# Shaping a nanobody against Gll2830

How do you grip a surface that mixes oily side chains with charged ones? This site on Gll2830, a protein from Gloeobacterales, sets leucines and tryptophans among glutamates, lysines and exposed backbone. A binder has to cover the greasy parts without stranding polar groups away from water.

The target sequence: MSPMSSQSSLKPIAGAALIQEWLKAKLSERLKISTEEIDPEETFSSHGLSSAQALILLAQLEEWLDLHLSPTLFWNHPTLVSFSHRIAEEAAGPAHPKPDQGEPRWKR

The starting nanobody: EVQLQASGGGLVQAGGSLRLSCAASRSFRGVLLLGWYRQAPGKQRELVASILGLDIITYPDSVKGRFAISRDNAENTVYLQMNSLKPEDTAVYYCNTEYLGLGEFWGQGTQVTVSS

Predicted starting complex, target first:
Amino acid sequence: MSPMSSQSSLKPIAGAALIQEWLKAKLSERLKISTEEIDPEETFSSHGLSSAQALILLAQLEEWLDLHLSPTLFWNHPTLVSFSHRIAEEAAGPAHPKPDQGEPRWKR
Amino acid sequence: EVQLQASGGGLVQAGGSLRLSCAASRSFRGVLLLGWYRQAPGKQRELVASILGLDIITYPDSVKGRFAISRDNAENTVYLQMNSLKPEDTAVYYCNTEYLGLGEFWGQGTQVTVSS
Repeated sequence: MSPMSSQSSLKPIAGAALIQEWLKAKLSERLKISTEEIDPEETFSSHGLSSAQALILLAQLEEWLDLHLSPTLFWNHPTLVSFSHRIAEEAAGPAHPKPDQGEPRWKR
Repeated sequence: EVQLQASGGGLVQAGGSLRLSCAASRSFRGVLLLGWYRQAPGKQRELVASILGLDIITYPDSVKGRFAISRDNAENTVYLQMNSLKPEDTAVYYCNTEYLGLGEFWGQGTQVTVSS
């Protein structure tokens, strides 16, 4: 089945693009750079985000998205594109179990 | 499934005001985007107002300063206050949500007609 005209082998995950837009806005605000200066395929640290700022951003994401998020996500998915895609995967189901307080994500 | 029910449209003279409401059947927990779009006959649907996350609001220049989006989380309702209405604002207005993990949902729409 191919209802899309996409040429990418990567499948979009619902919400990933919106999380990426939100991240751009928050990086622009925190780092005082324009959103046009943010390259979603460069790492958070290459834009100047410190480890302390990253943890603050993670906490904001957890509050907004009502998710439990490991800080290791920044190391394993260090770009806006990869990070937002991984967050959307966490919400979509238990493709990757995470160490939280209990229920498999697919039960949500 | 999330059901969205838009209401508040009607006929109004130019310069008048209307307030649209969009009630969701689901809590806004996990909502990524709340939005209002409009479509006039023969034209493409266009964004009118959106809230991304908790606080990032966007308006196109055509309505900025005249329209205001807001949300009431206790009532699971998003609003569009439309002031200084012009005949060019005549359209069917649709509310839209996108929820993390569930995808995008659209309301049925409510007709707004602004007479000159």

Every structure and binding change here is a computer's prediction, not a laboratory observation. Numbering runs sequentially along each chain rather than by an antibody scheme. Edits are always to the binder, and each mutant is compared with the baseline, the best design so far.

## Leucines of CDR1 and CDR2

Binder Leu32 in CDR1 rests against target Gly15, Leu18 and Trp64, while Leu54 in CDR2 also meets Trp64. Does L32F+L54M increase predicted binding, decrease it or leave it unchanged? It decreases it sharply. No reliable complex emerges, and neither edit can be blamed alone.

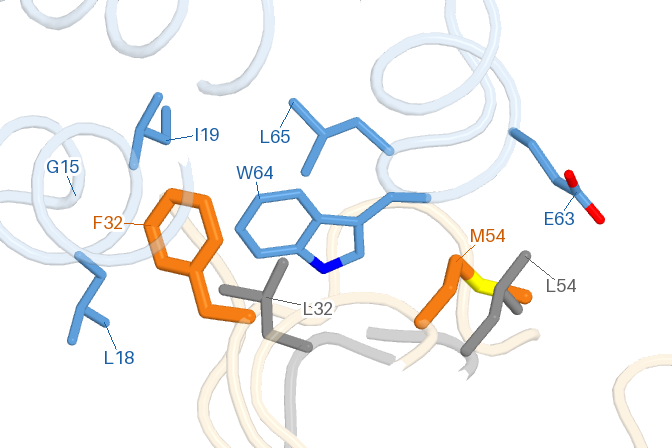
L32F+L54M near target Leu18 and Trp64, with old side chains gray, new ones orange and target residues blue. Only one of the repeated predictions is pictured each time, with dashes for its possible hydrogen bonds; only those that persist from model to model count as bonds in the text.

Next door, binder Leu33 touches target Leu18. What is L33V likely to do to binding? Likely nothing. The shorter valine only grazes Leu18, so this contact seems to contribute little.

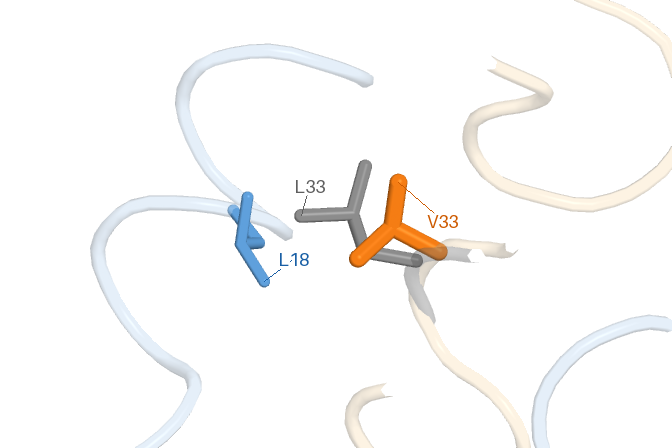
L33V beside target Leu18.

## CDR3 and the CDR2 face

In CDR3, Glu98 hydrogen-bonds to the backbone of target Gly15 and leans on Leu18, while Leu100 meets target Leu65, Ala88 and Ala91. Which way does predicted binding move with E98H+L100A? Upward, and this mutant becomes the baseline. The binder repositions, with His98 keeping Leu18 and Ala100 keeping Ala91. Shedding charge and bulk may permit a better fit, but the edits' shares cannot be separated.

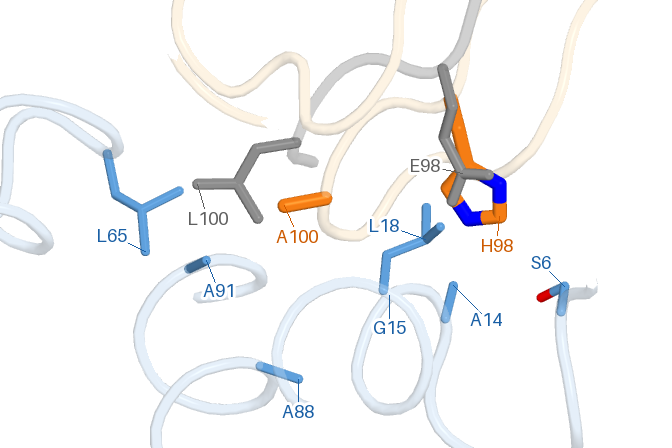
E98H+L100A near target Gly15, Leu18, Leu65 and Ala91.

Leu52 in CDR2 lies against target Leu18, Glu21 and Trp22. Can L52M be regarded as beneficial? No, it is predicted to be highly detrimental. Methionine retains only Trp22, and binder Ala100 loses target Ala91. Greasiness alone is apparently not enough here.

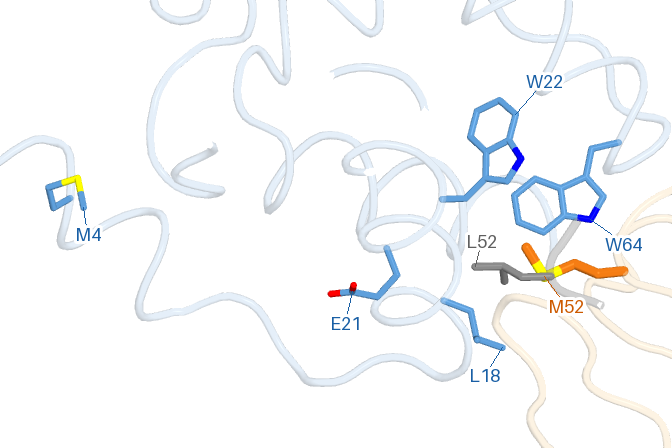
L52M with target Leu18, Glu21 and Trp22.

Back in CDR3, Gly101 brushes target Ala14 and Ala92, and Gly103 brushes Ala14. Is modelled binding increased, decreased or unchanged by G101D+G103R? Decreased. The binder shifts, with Asp101 against Ala92 and Arg103 skimming target Lys11. Neither charge finds a salt-bridge partner on the target, and losing the glycines may also strain the loop.

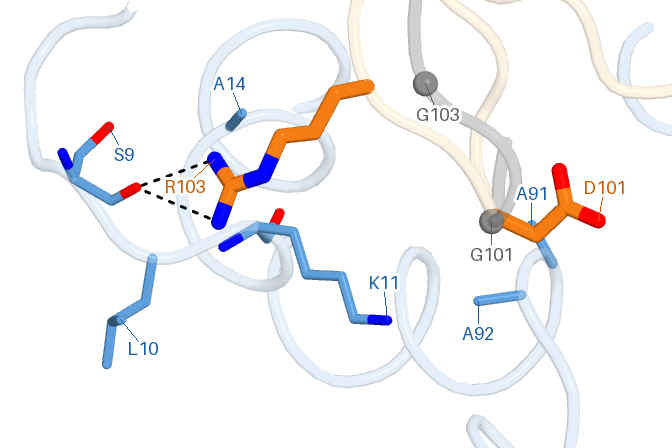
G101D+G103R near target Lys11, Ala14 and Ala92.

Binder Leu54 now contacts target Glu63 as well as Trp64. What would you expect L54R to do to binding? Probably nothing. In a shifted complex, arginine forms a salt bridge with Glu63 but gives up Trp64, and binder Ala100 leaves target Ala91. The gain and losses seem to cancel.

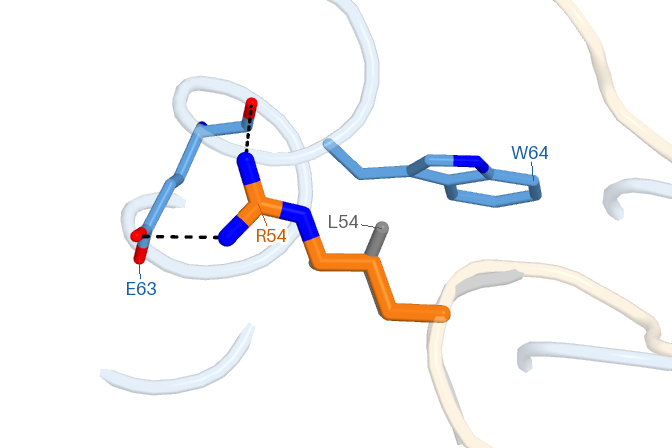
L54R by target Glu63 and Trp64, with the old binder superimposed on the new pose.

## Around the target's tryptophans

Binder Leu32 nestles among target Gly15, Leu18, Ile19 and Trp64. In which direction does L32D send predicted binding? Steeply downward. The model finds no convincing placement, probably because a carboxylate gives up water for nothing in these oily surroundings.

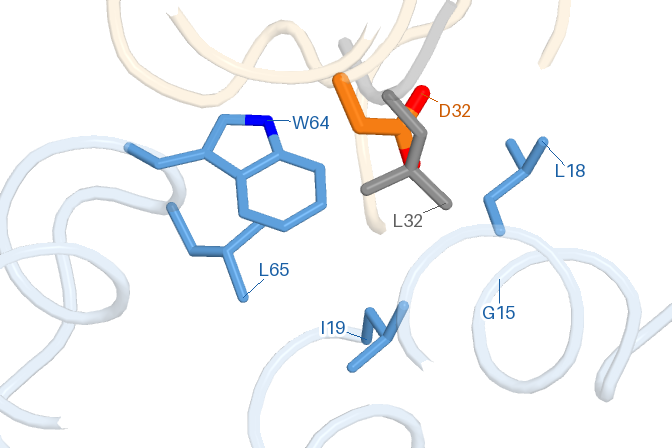
L32D among target Gly15, Leu18, Ile19 and Trp64.

Return to binder Leu52, on target Leu18, Glu21 and Trp22. Is L52Q beneficial for engaging the target? No, the prediction is much worse. The binder moves, glutamine ends up on target Trp64, and binder Ala100 loses its contact. As methionine also fares badly, leucine's branched shape probably matters beyond its oiliness.

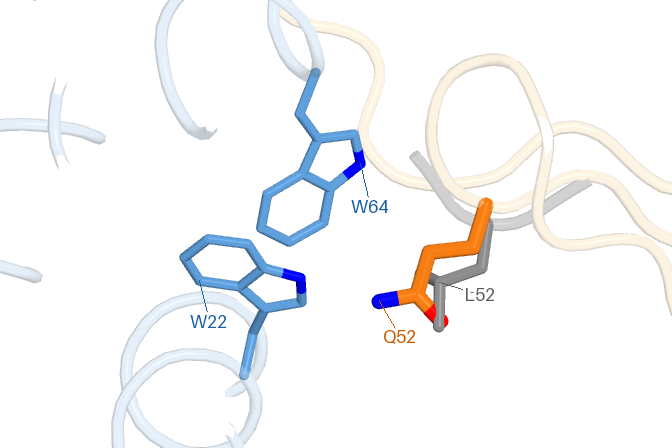
L52Q near target Trp22 and Trp64, with the old binder overlaid on the new pose.

Ile56 in CDR2 touches just target Trp22. Does I56M raise computed binding, lower it or leave it alone? It raises it, giving a new baseline. Methionine spans Trp22, Ala25 and Lys26, suggesting that its longer reach suits this helix face. Elsewhere, binder Leu54 trades target Glu63 for Arg105 and Trp106, and framework Asn73 hydrogen-bonds to the Trp106 backbone. Binder Asp55 loses its salt bridge to target Lys26.

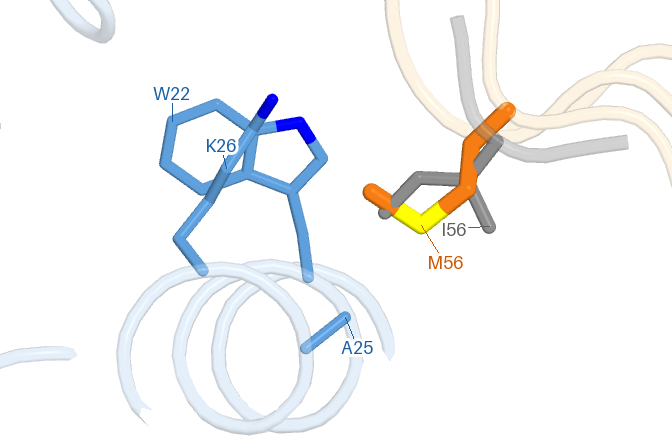
I56M alongside target Trp22, Ala25 and Lys26.

Binder Leu32 still sits among target Gly15, Leu18, Ile19 and Trp64. What is L32Y likely to do to binding? Likely diminish it. Tyrosine keeps those neighbors and adds Leu65 and Ala91, but the binder shifts and its Leu54 loses target Arg105 and Trp106. The ring seems to gain local contact at the expense of the wider fit.

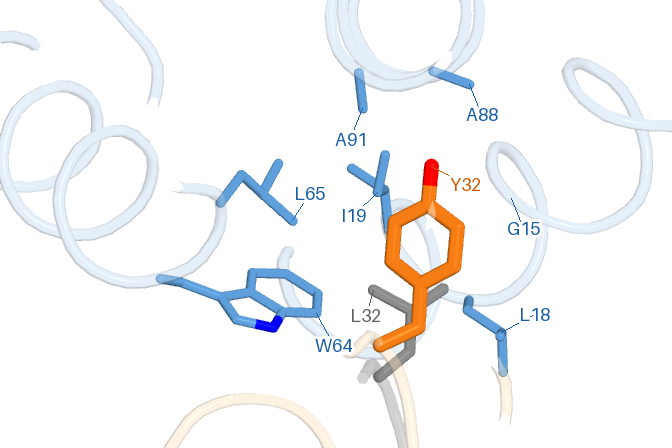
L32Y amid target Leu18, Ile19, Trp64, Leu65 and Ala91.

Binder Leu54 now bridges target Trp64, Arg105 and Trp106. Where does predicted binding go with L54G? Far downward. Glycine scarcely reaches Trp64, and binder Arg29 and Asn73 both lose their hold on target Trp106, although binder Asp55 regains target Lys26. A substantial side chain seems necessary here, whether leucine or the arginine tolerated earlier.

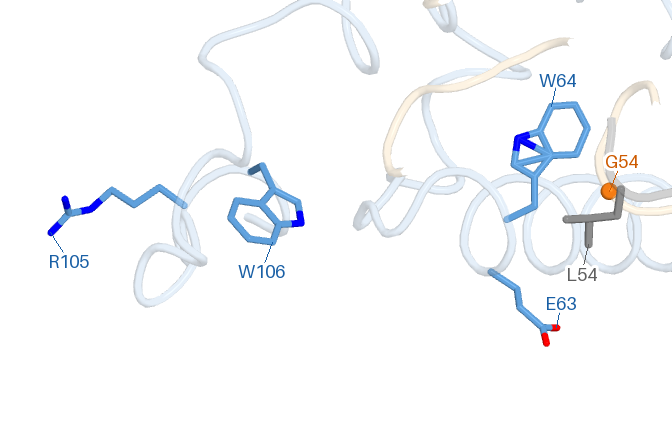
L54G with target Trp64, Arg105 and Trp106.

Gly53 in CDR2 lies just within reach of target Trp22 and Trp64. Can G53S be counted as helpful? No, it is predicted to hurt. Serine presses on Trp64 and the binder shifts. CDR1 makes new contacts, but its Val31 loses a backbone hydrogen bond to Trp64, and its Arg29 loses a salt bridge to target Asp66. Even a small side chain may crowd this spot.

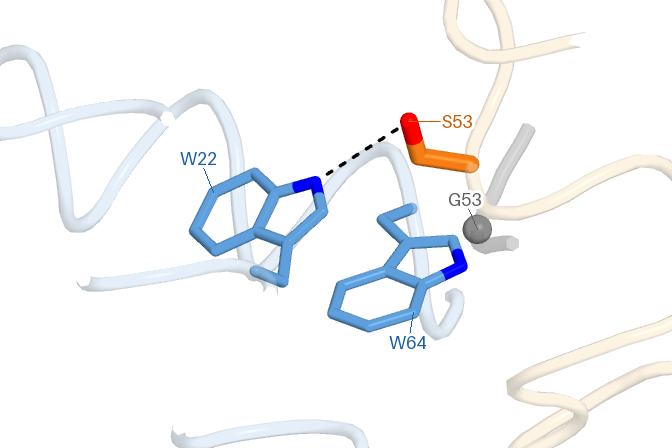
G53S by target Trp22 and Trp64.

## The rim of CDR1 and the CDR2 turn

Gly30 in CDR1 has no lasting contact with the target. Is predicted binding higher, lower or the same with G30R? Higher, and the edit joins the baseline. Arginine hydrogen-bonds to the backbone of target Leu65, Asp66, Ala91 and Gly93, and lies against Leu65, Leu67 and Ala91. Its several hydrogen-bond donors probably suit the carbonyls exposed where helices give way to loops.

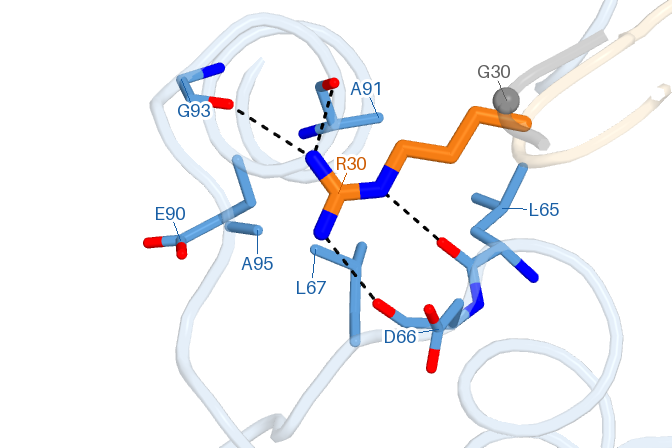
G30R near target Leu65, Asp66, Leu67, Ala91 and Gly93.

Consider binder Gly53 again, faintly touching target Trp22 and Trp64. What is G53I likely to do to binding? Likely weaken it greatly. Isoleucine contacts both rings and Ile19, and other new contacts form, but binder Leu32 loses Trp64 while Leu54 and Asn73 lose contacts with target Trp106. As with serine, filling this space appears to displace better interactions.

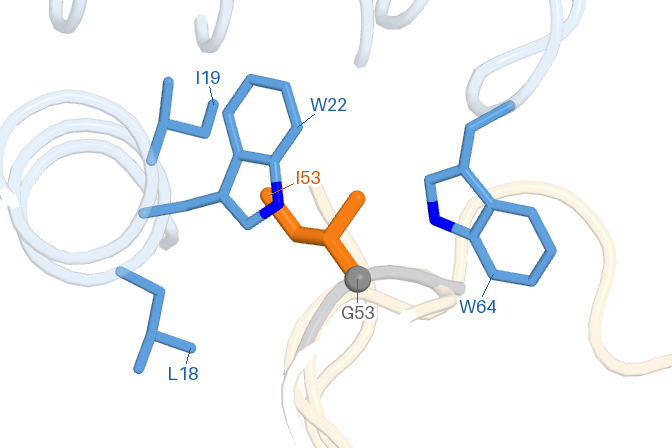
G53I among target Ile19, Trp22 and Trp64.

Arg29 in CDR1 lies against target Asp66 and Trp106, forming a salt bridge with the aspartate. Which way does modelled binding move with R29V? Downward. Valine hardly reaches Asp66, and binder Leu54 and Asn73 also lose Trp106. The old side chain may help hold that tryptophan in place.

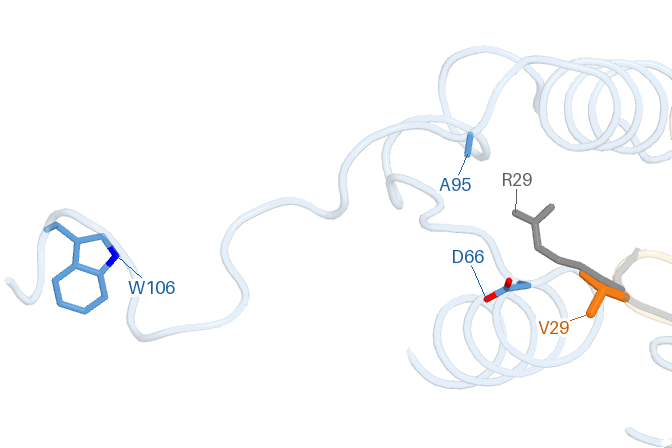
R29V near target Asp66 and Trp106.

Asp55 in CDR2 now pairs with target Arg105. Does D55E benefit binding? No, it is predicted to be inconsequential. Glutamate makes no persistent contact, so the salt bridge appears dispensable, as pairs exposed to water often are.

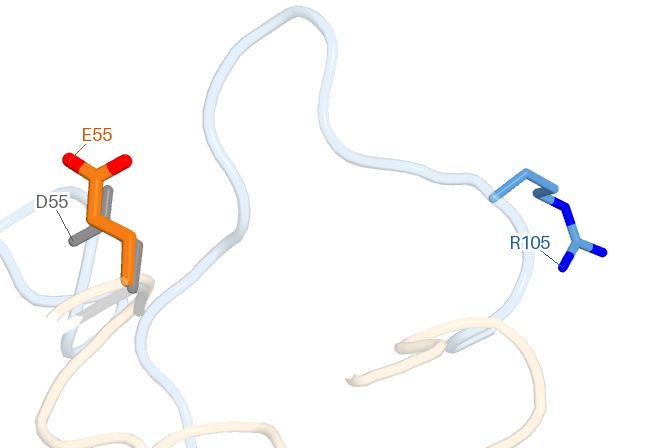
D55E beside target Arg105.

Binder Arg29 still meets target Trp106 and pairs with Asp66. Does R29L increase computed binding, decrease it or leave it unchanged? It stays about the same. Leucine cannot form the salt bridge but touches both residues. Set beside valine, this suggests that reach matters more than charge.

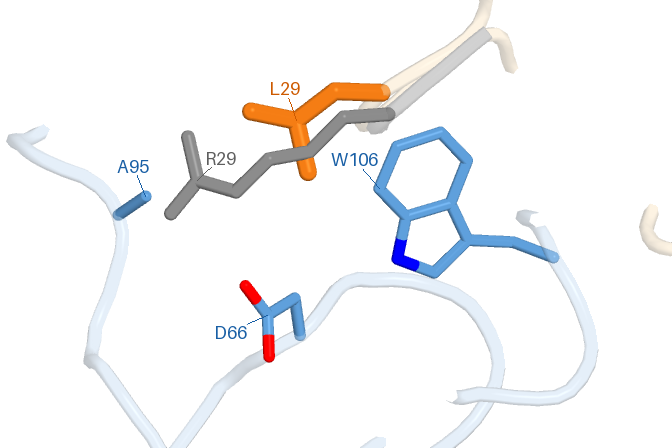
R29L with target Asp66 and Trp106.

## Contacts along the helices

Binder Leu52 covers target Leu18, Glu21 and Trp22, while Leu54 meets target Glu63, Trp64, Arg105 and Trp106. What should L52V+L54K do to binding? It is expected to diminish it severely. The binder shifts, leaving Val52 on Trp22 and Trp64, and Lys54 paired with Glu63. Binder Arg30 and Asn73 lose hydrogen bonds too. Earlier results cast suspicion on replacing Leu52, but neither edit is isolated.

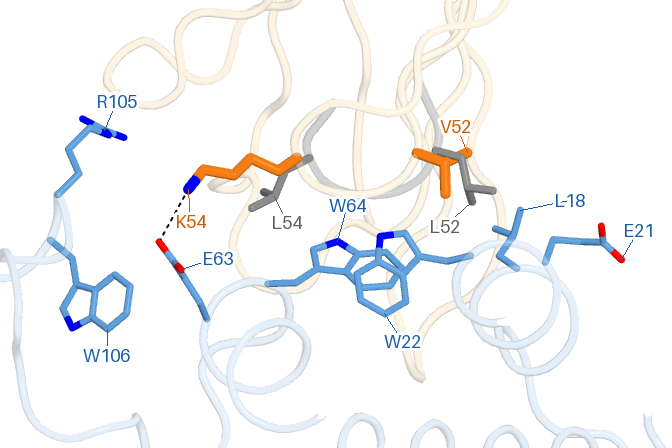
L52V+L54K near target Leu18, Trp22, Glu63, Trp64 and Trp106.

Binder Leu33 remains against target Leu18. Which direction does predicted binding take with L33I? Neither; it stays flat. Isoleucine keeps the contact, and, as valine suggested, the exact shape seems unimportant.

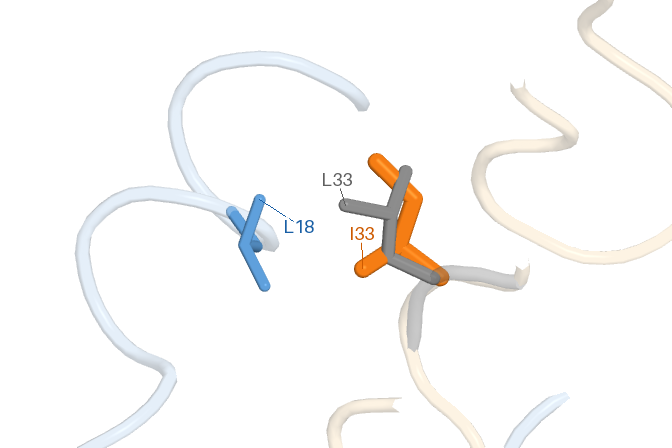
L33I beside target Leu18.

## What this target wants

The best design carries G30R+I56M+E98H+L100A. It is predicted to bind far better than the starting nanobody, with a confidently modelled interface.

Its sequence: EVQLQASGGGLVQAGGSLRLSCAASRSFRRVLLLGWYRQAPGKQRELVASILGLDMITYPDSVKGRFAISRDNAENTVYLQMNSLKPEDTAVYYCNTHYAGLGEFWGQGTQVTVSS

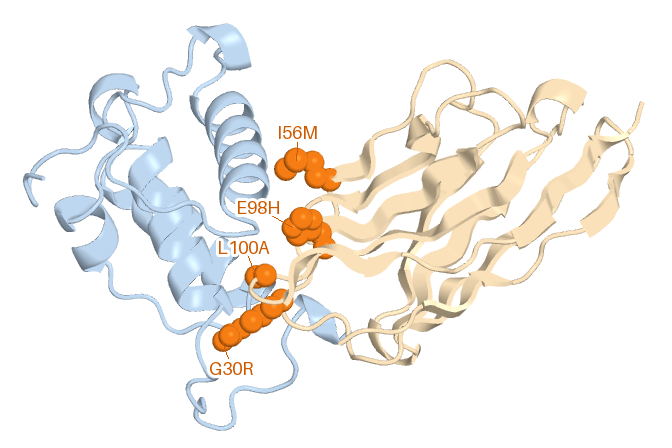
The whole final complex, with the target pale blue, the binder pale orange and side chains that differ from the start as orange spheres.

The predictions favor a closely fitted oily core. Binder Leu32 and Leu52 cover the patch formed by target Leu18, Ile19, Trp22 and Trp64, with Gly53 leaving room near the tryptophans. Position 54 needs some bulk, with leucine reaching both Trp64 and Trp106 of the target.

Around that core, they favor reach: binder Met56 along the target's Trp22 helix, Arg30 for exposed target backbone, and arginine or leucine at 29 to meet target Trp106, whose backbone framework Asn73 holds. In CDR3, His98 and Ala100 are favored as a pair. Binder position 33 accepts leucine, isoleucine or valine, and 55 takes either acid.

They argue against charge or an aromatic ring at binder position 32, replacing Leu52, adding a side chain at 53, shortening 29 to valine or 54 to glycine, and charging both 101 and 103. Extra contacts and salt bridges are not enough in themselves; the modelled interface must stay seated as a whole.